Q: What is the target, and where is the site?

A: It is an ArnR1-like winged helix-turn-helix domain-containing protein from Macrococcus caseolyticus. The site is mostly helical, with a few loop residues. Every structure and binding effect described here is computed, not measured.

Q: The target sequence is MLSLNEKLYQILESISTTGVPTCRDATRLFTLVDHLIFHKCIVKINESDSQQAKYRLTDKGEKMLKNLKK

The starting antibody Fv is VH: QVQLQQSGPRLVRPSQTLSLTCAISGDSSSKTEIAWSWIRQSPSRGLEWLGRTMKTSRWFNDYAVSVKSRITVNPDTSRNQFTLQLNSVTPEDTALYYCARGDTDSDESGNYLDYWGQGTLVTVSS VL: QSALTQPASVSGSPGQSITISCTGTSSDDGFEFGRSWYQQHPDKAPKVLLYENTKRPSGVSSRFSGSKSGNTASLTISGLQAEDQADYHCSSFPLIPGIVFGGGTKLTVL

Predicted complex (target, then binder):
């Protein structure tokens, strides 16, 4: 079971490396993605409903990821 | 400028549902993620955030743990308003209720409530 | 959760500077976007003064400044004026569940 900060770290790092949000503990994964979008930490980079959603980090999201690494 | 105008009853009996409406008017040039919140204020508890409805590509909600089992916040885009329903009220729900907007549209993406309604004092009493 | 602690009251004389503190708890769980401060005059809705610890929205006087060190945020009001007499509310913006408010501070200008 991962803490919220551990989940956020894995989600942001996976987006940074592959564009796809992943986490070993996927509870609340898409809720967290929705909040990251809302706070402008990530943006969706594809528009297809039939394709896996892909994202990139914003500058705000990169800053969050750096803060979580410590 | 954005204006938030509140309406709803000022007296509610215990065990009933408190329902409030917040009508939005004015310049809504913001085109991005917006949050619509309800907050209440009492002398004993100060300001207390209750919940919000948020729009990204879809609507979704957050609620404070203290009221999560009893609260619903709904957008009503056809009337440019949003509502609060708080079920099973007790006298502890007596407070001044505010609606407020959180705007993340600017490059300085604010994590704050930039426009507030005028407030509605709701008394829960027999 | 009321995890933000503010002094119940502070006072100052016109022209002085005053500081109001807002201390959160250490938490292993959750990210927050920083602290905000709201001013509230009697019978009025709160009005934002600062967000993200130090930023002022357009139209807010530079007499209001902010800082954060560790879990403690501070609001400083310089050149205190009679109209600064109000309640001041600290808040935090965790990613989830939402907005947290402190207990508020009543500022009296003597």
């Amino acid at each position: 079971m991962l803490s919220l900060n551990e989940k956020l770290y894995q989600i942001l790092e996976s987006i940074s490396t592959t564009g796809v949000p992943t986490c070993r503990d996927a509870t609340r994964l898409f809720t967290l993605v929705d909040h990251l979008i809302f706070h402008k930490c990530i943006v969706k980079i594809n528009e297809s409903d039939s394709q896996q959603a892909k994202y990139r980090l914003t500058d705000k999201g990169e800053k969050m990821l750096k803060n979580l690494k410590k | 400028q954005v204006q938030l105008q509140q309406s709803g009853p000022r007296l509610v009996r215990p065990s009933q549902t408190l329902s409030l409406t917040c009508a939005i008017s004015g310049d809504s040039s913001s085109k991005t993620e917006i949050a619509w919140s309800w907050i209440r204020q009492s002398p004993s508890r100060g300001l207390e955030w209750l919940g919000r409805t948020m729009k990204t590509s879809r609507w979704f909600n957050d609620y404070a743990v203290s009221v999560k089992s009893r609260i619903t916040v709904n957008p009503d885009t056809s009337r440019n308003q949003f509502t609060l329903q708080l079920n099973s009220v007790t006298p502890e729900d007596t407070a001044l209720y505010y609606c407020a907007r959180g705007d993340t549209d600017s490059d300085e993406s604010g994590n704050y409530l930039d426009y507030w309604g005028q407030g509605t004092l709701v008394t829960v009493s027999s | 959760q009321s995890a933000l602690t503010q002094p119940a009251s502070v006072s100052g004389s016109p022209g002085q500077s005053i500081t109001i503190s807002c201390t959160g708890t250490s938490s292993d769980d959750g990210f927050e976007f920083g602290r905000s401060w709201y001013q509230q005059h009697p019978d009025k809705a709160p009005k934002v003064l600062l967000y993200e610890n130090t930023k002022r929205p357009s139209g807010v006087s530079s007499r209001f400044s902010g800082s954060k060190s560790g879990n403690t945020a501070s609001l400083t009001i310089s050149g205190l004026q009679a109209e600064d007499q109000a309640d001041y509310h600290c808040s935090s913006f965790p990613l989830i569940p939402g907005i947290v408010f402190g207990g508020g501070t009543k500022l009296t200008v003597l």

How do they meet?

A: Heavy and light chain residues carry H: and L:, target residues have no prefix, and numbering is sequential along each chain. The heavy chain surrounds Phe38, while H:Arg58 forms a salt bridge with Asp34. Hydrophobic light chain residues cover His35, His39 and Met64. Each candidate is built on, and compared with, the best design so far, the incumbent.

Q: What do H:p.Ala35Thr, L:p.Phe33Met and L:p.Leu95Asp do?

A: The calculation disfavors them. No reliable pose emerges, so the new contacts are unknown. L:Leu95 lies against Leu8, His35, Leu36 and His39, where burying a charge could be costly.

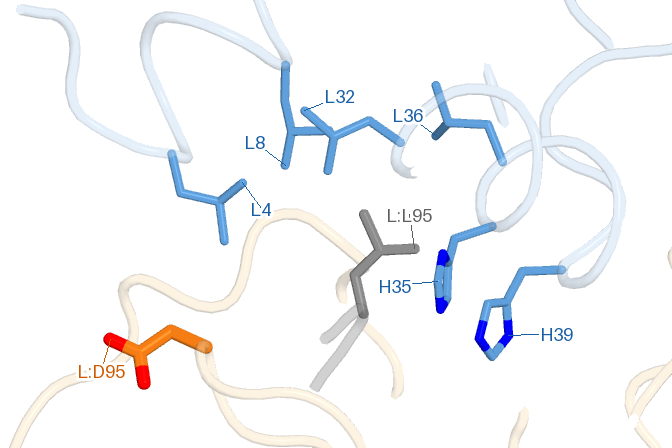
L:p.Leu95Asp is overlaid on the earlier pose near Leu8 and Leu36, with the old side chain gray, the new orange and target residues blue. In every panel, a dashed line is a polar contact in that particular model; the description keeps to bonds found in a majority of the models.

Q: And H:p.Thr104Ser with L:p.Phe93Asp?

A: The modelled interaction gets stronger, and this becomes the incumbent. In CDR-H3, H:Ser104 trades threonine's contact with Phe38 for a backbone hydrogen bond to Lys40. In CDR-L3, L:Asp93 hydrogen-bonds to His39, where phenylalanine had no stable partner, while H:Asn111 loses its bond to that histidine. Either substitution could be responsible.

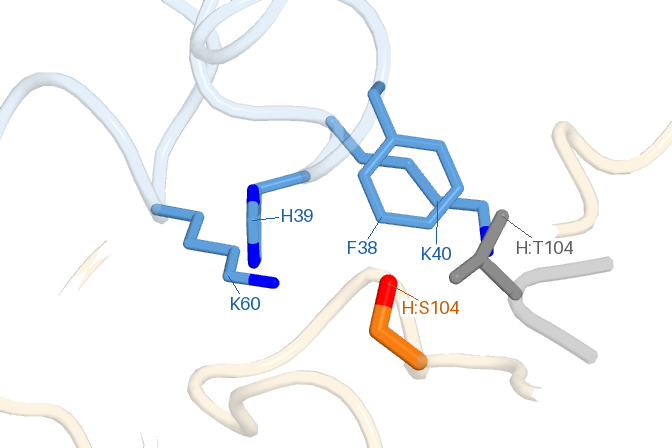
H:p.Thr104Ser is shown with Phe38 and Lys40.

Q: What about H:p.Glu33Val and L:p.Ile96Pro?

A: Together they are predicted to impair binding. H:Val33 still meets Phe38, but L:Pro96 touches Leu4 instead of Leu32 and His35. Less cover on that helix may be the cost.

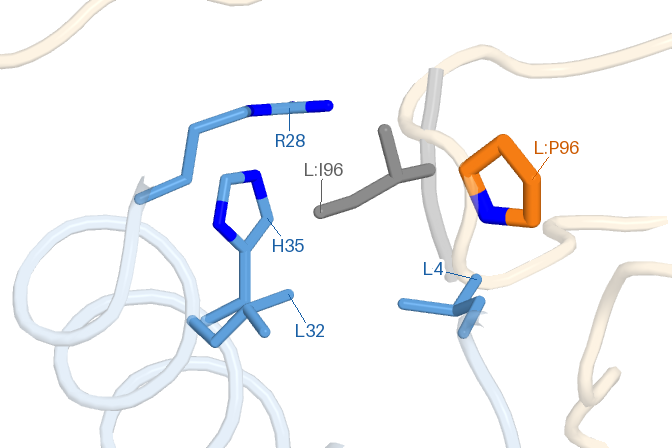
L:p.Ile96Pro is shown with Leu4, Leu32 and His35.

Q: How do H:p.Asn111Phe and L:p.Phe33Asn fare?

A: This candidate is a poorer predicted binder. H:Phe111 keeps the contact with Phe38, but L:Asn33 in CDR-L1 gives up His39 and Met64. A small amide probably cannot replace the ring on that patch.

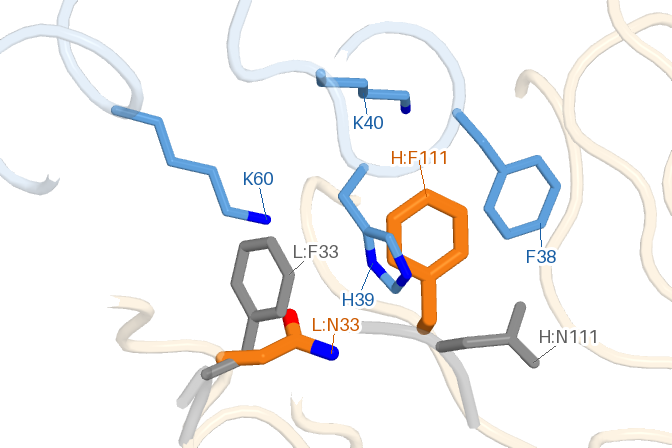
H:p.Asn111Phe and L:p.Phe33Asn appear near Phe38 and His39, with the old binder overlaid on the new pose.

Q: What follows from H:p.Ile34Leu, H:p.Arg58Asn and H:p.Ser109Trp?

A: The modelled interaction gets weaker. H:Trp109 reaches Leu36, His39, Cys41 and Met64 but loses serine's backbone bond to Lys60. It may crowd L:Phe33, which leaves His39. The salt bridge to Asp34 also goes.

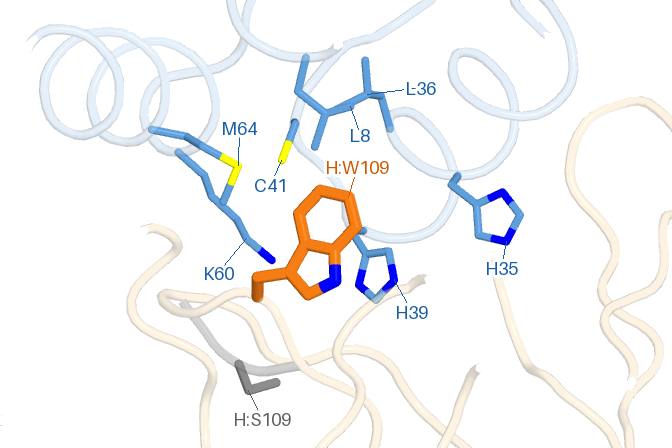
H:p.Ser109Trp appears near His39 and Met64, with the old binder overlaid on the new pose.

Q: And H:p.Glu33Met with L:p.Asp29Val?

A: The pair is predicted to be harmful. In CDR-H1, H:Met33 rests on Lys40 instead of Phe38. L:Val29 loses aspartate's backbone hydrogen bond to Asn5, and H:Asp105 loses one to Lys60, perhaps more than the new contact repays.

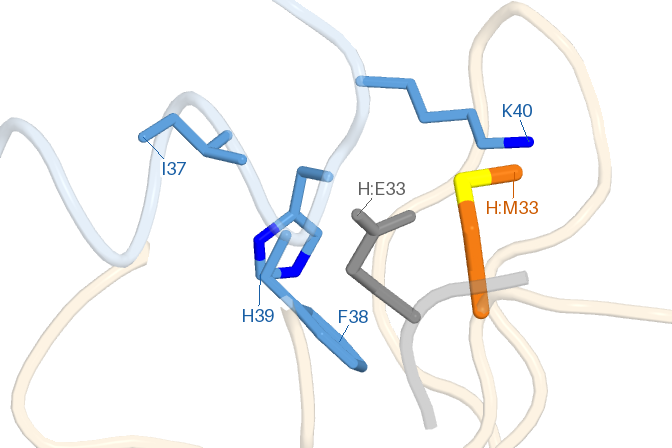
H:p.Glu33Met is shown with Phe38 and Lys40.

Q: What of H:p.Ser104Glu, H:p.Asp107Gln and L:p.Ile96Leu?

A: They are predicted to be harmless but no help, so the incumbent stays. H:Glu104 exchanges the Lys40 bond for a hydrogen bond to His39 and a salt bridge with Lys60. H:Gln107 turns a salt bridge with Lys63 into a hydrogen bond, and L:Leu96 adds Leu4. Gains and losses may cancel.

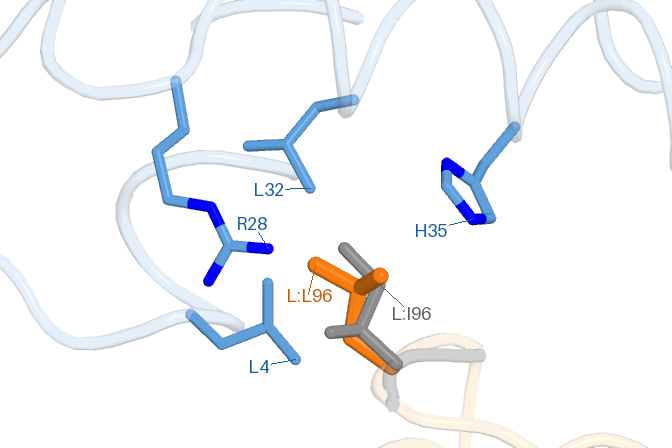
L:p.Ile96Leu is shown with Leu4, Leu32 and His35.

Q: How about H:p.Arg58Asn, H:p.Phe60Ile and H:p.Ser109Asp?

A: This set is disfavored by the calculation. H:Ile60 still lies against Asp34 and His35, but the short, neutral H:Asn58 hardly reaches Asp34, and H:Asp109 drops the backbone bond to Lys60. Those polar losses are plausible causes.

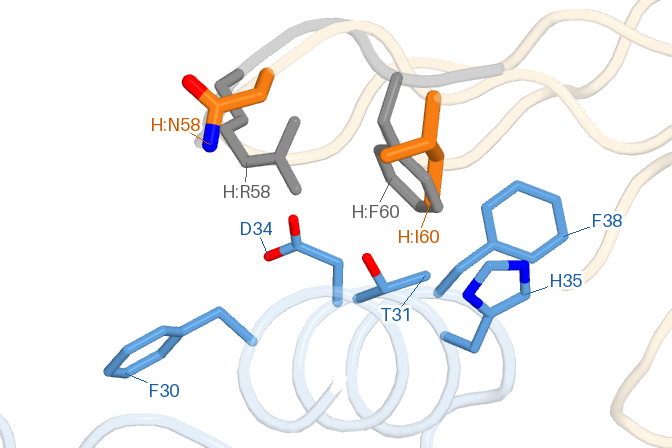
H:p.Phe60Ile and H:p.Arg58Asn are shown with Asp34 and His35.

Q: What happens with H:p.Glu33Met, H:p.Arg58Tyr and L:p.Asp29Val?

A: They give a better predicted binder, and all three carry forward. In CDR-H2, H:Tyr58 replaces the salt bridge by both leaning on Asp34 and hydrogen-bonding to it. H:Met33 spans Phe38 and Lys40, though L:Val29 again loses the Asn5 bond. The other two substitutions were disfavored as a pair, so tyrosine appears to make the difference in this background.

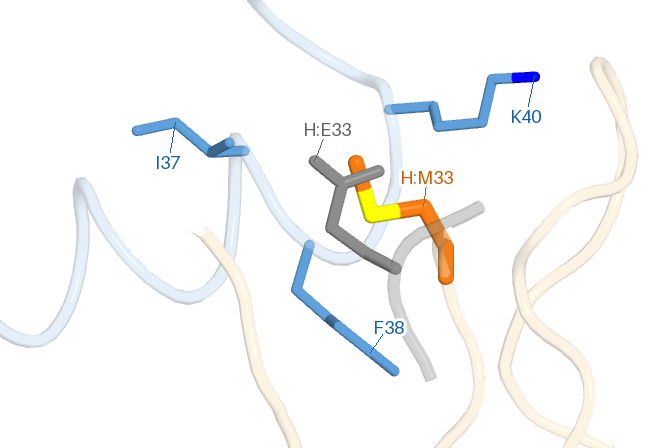
H:p.Glu33Met is shown with Ile37, Phe38 and Lys40.

Q: And H:p.Thr56Pro, H:p.Asp105Ile and H:p.Ser109Thr?

A: The modelled interaction gets much weaker. All three positions keep their contacts, although H:Ser104 slips off Phe38 and His39, and H:Ser106 loses a backbone bond to Lys60. The contacts do not readily explain so large a drop.

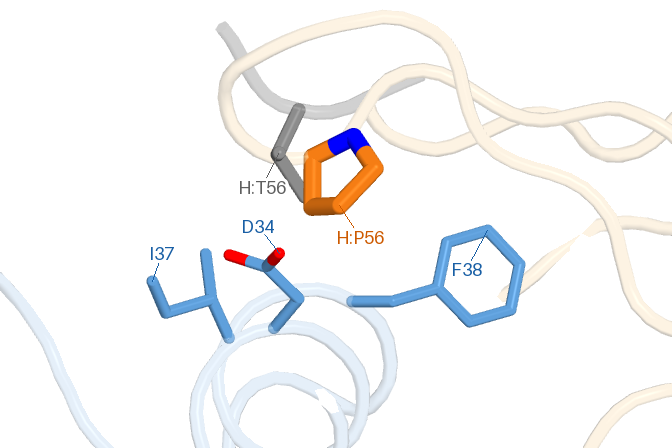
H:p.Thr56Pro is shown with Asp34, Ile37 and Phe38.

Q: What do H:p.Ile34Met, H:p.Arg52Pro and H:p.Ser109Val do?

A: They are predicted to impair binding severely, and the pose is uncertain. In the incumbent, H:Ser109 bonds to Lys60, while H:Ile34 and H:Arg52 only graze the target. Proline restricts the backbone and might distort CDR-H2.

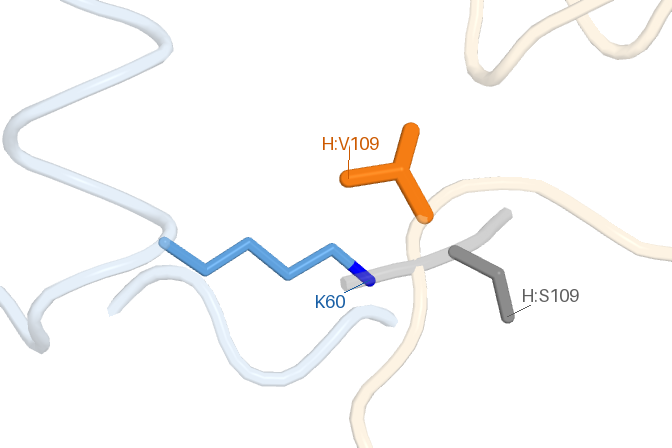
H:p.Ser109Val is shown with Lys60.

Q: What about H:p.Met33Gly, H:p.Met54Leu and H:p.Ser109Asp?

A: The result is a poorer predicted binder. Lacking a side chain, H:Gly33 surrenders most contact with Phe38 and Lys40. H:Leu54 stays on Phe38, but backbone bonds from CDR-H3 to Lys40 and Lys60 disappear, so both losses may contribute.

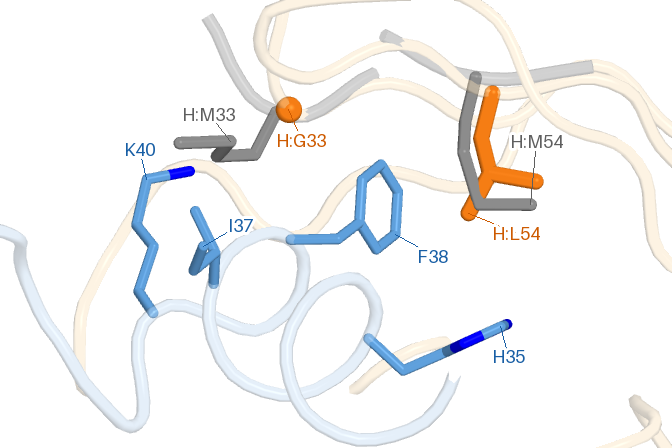
H:p.Met33Gly and H:p.Met54Leu are shown with Phe38 and Lys40.

Q: And H:p.Met54Leu with H:p.Asp107Ser and L:p.Pro97Thr?

A: The calculation disfavors this candidate. H:Leu54 keeps Phe38, and L:Thr97, like the proline, has no lasting contact. H:Ser107 loses the salt bridge that aspartate makes with Lys40 in this incumbent, and L:Asp93 loses its His39 bond, which may explain the decline.

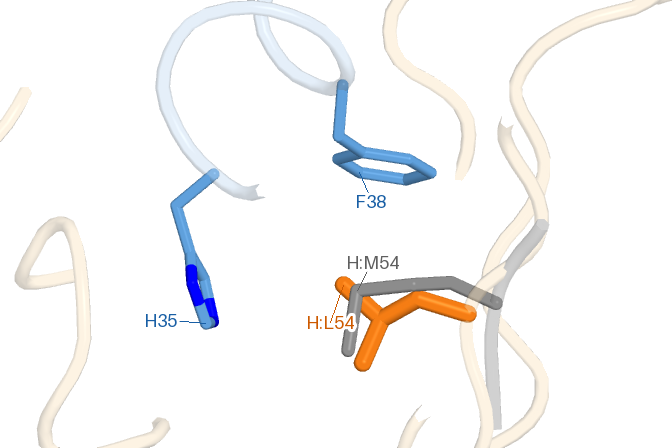
H:p.Met54Leu is shown with His35 and Phe38.

Q: How do H:p.Asn111Leu, L:p.Asp93Tyr and L:p.Pro94Leu fare?

A: They are predicted to improve binding, giving a new incumbent. H:Leu111 settles against Phe38, which asparagine only brushed. L:Tyr93 keeps the hydrogen bond to His39 and adds packing against it, while L:Leu94 makes no consistent contact. Closer cover of those two target rings probably helps, although no substitution is isolated.

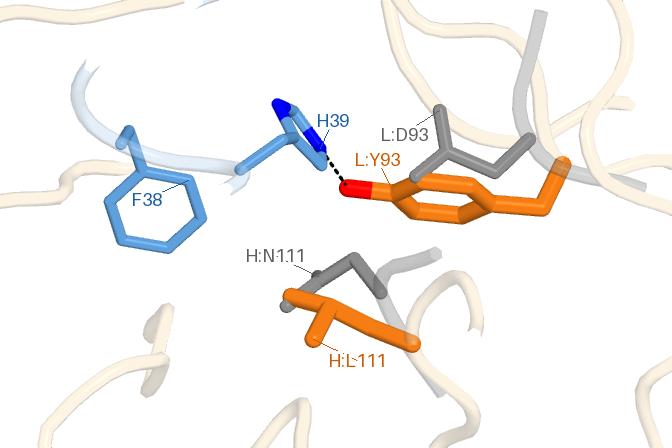
L:p.Asp93Tyr and H:p.Asn111Leu are shown with Phe38 and His39.

Q: What comes of H:p.Ile34Trp and H:p.Arg52His?

A: They are predicted to be very harmful. Neither position has much target contact before or after, yet H:Met33 leaves His39, and H:Asp107 loses contacts with Lys40 and Lys60. The original residues may support the shape of the binding loops.

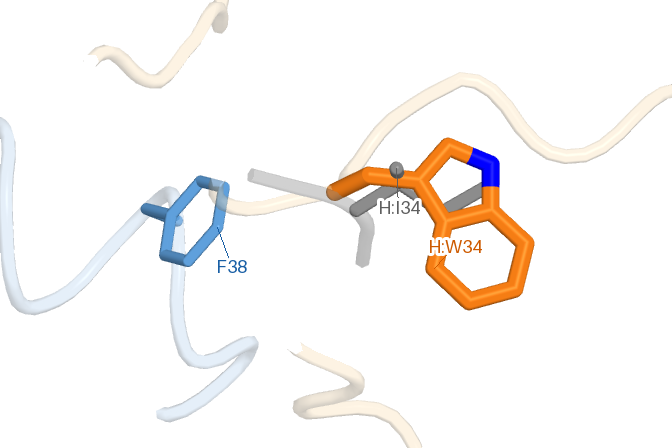
H:p.Ile34Trp is shown with Phe38.

Q: And H:p.Met33Tyr with H:p.Ser109Gln?

A: Predicted binding is about the same, and the incumbent stays. H:Tyr33 keeps Phe38 and Lys40 while swapping His39 for Ile37. H:Gln109 loses the Lys60 bond, but a new salt bridge from H:Asp105 to Lys40 may compensate.

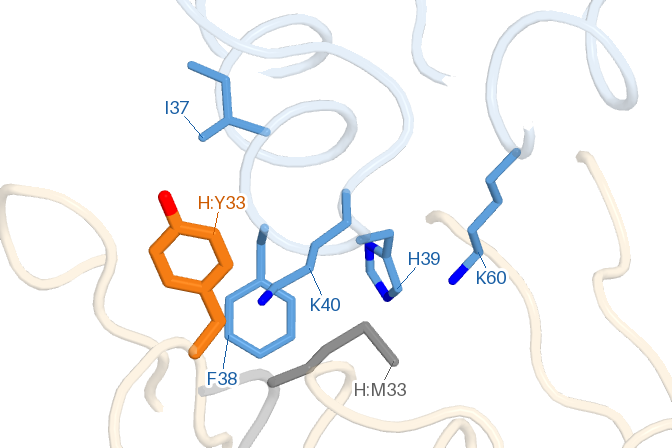
H:p.Met33Tyr is shown with Ile37, Phe38 and Lys40.

Q: What about H:p.Tyr58Arg and H:p.Phe60Ile?

A: The calculation has no clear preference, so neither is kept. H:Arg58 restores the salt bridge with Asp34 in place of tyrosine's hydrogen bond, and H:Ile60 retains Asp34 and His35. Tyrosine's earlier advantage may therefore depend on its surroundings.

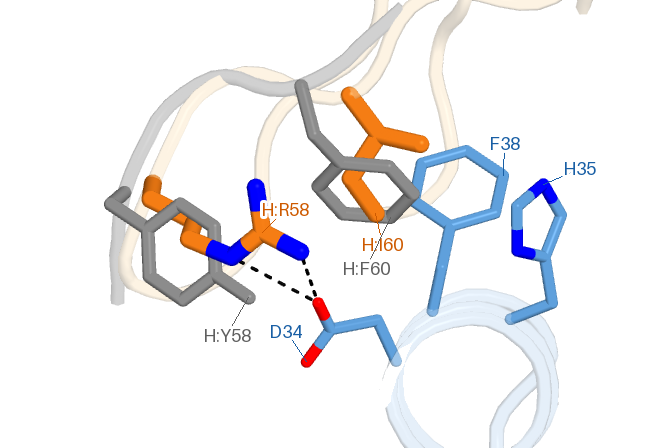
H:p.Phe60Ile and H:p.Tyr58Arg are shown with Asp34 and His35.

Q: Which design is best overall?

A: It is the one carrying H:p.Glu33Met, H:p.Arg58Tyr, H:p.Thr104Ser, H:p.Asn111Leu, L:p.Asp29Val, L:p.Phe93Tyr and L:p.Pro94Leu. It is a far better predicted binder than the start, with a confidently modelled interface.

Its sequence is VH: QVQLQQSGPRLVRPSQTLSLTCAISGDSSSKTMIAWSWIRQSPSRGLEWLGRTMKTSYWFNDYAVSVKSRITVNPDTSRNQFTLQLNSVTPEDTALYYCARGDSDSDESGLYLDYWGQGTLVTVSS VL: QSALTQPASVSGSPGQSITISCTGTSSDVGFEFGRSWYQQHPDKAPKVLLYENTKRPSGVSSRFSGSKSGNTASLTISGLQAEDQADYHCSSYLLIPGIVFGGGTKLTVL

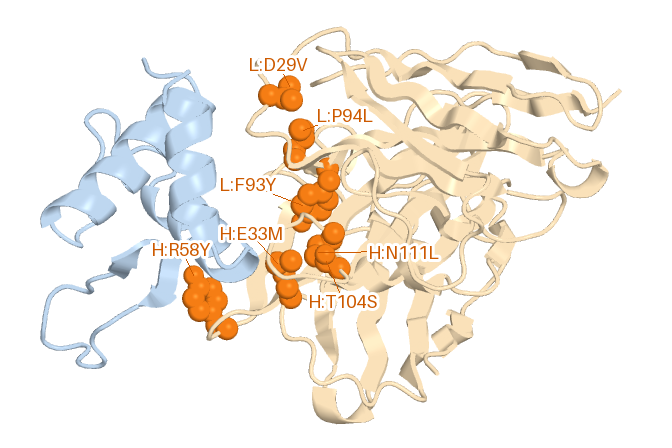
The whole complex shows the target in pale blue, the binder in pale orange and side chains that differ from the start as orange spheres.

Q: What does this target want from a binder?

A: The predictions favor largely nonpolar cover around Phe38, supplied by H:Met33, H:Met54, H:Thr56 and H:Leu111. At His39 they favor packing combined with a hydrogen bond, as from L:Tyr93, and H:Asp62 does the same for His35. Asp34 suits a long hydrogen-bond donor such as H:Tyr58 or H:Arg58. The aromatic L:Phe31 and L:Phe33 cover Met64, the aliphatic L:Leu95 and L:Ile96 cover His35 and nearby leucines, and the polar stretch from H:Asp107 to H:Ser109 meets Lys40, Lys60 and Lys63.

The warnings are less certain, because they come from combined substitutions. The predictions argue against charge at H:Ser109 or L:Leu95, small replacements for H:Met33, H:Tyr58 or L:Phe33, and proline in CDR-H2 or at L:Ile96. They also favor leaving H:Ile34 and H:Arg52 alone, even though both scarcely reach the target.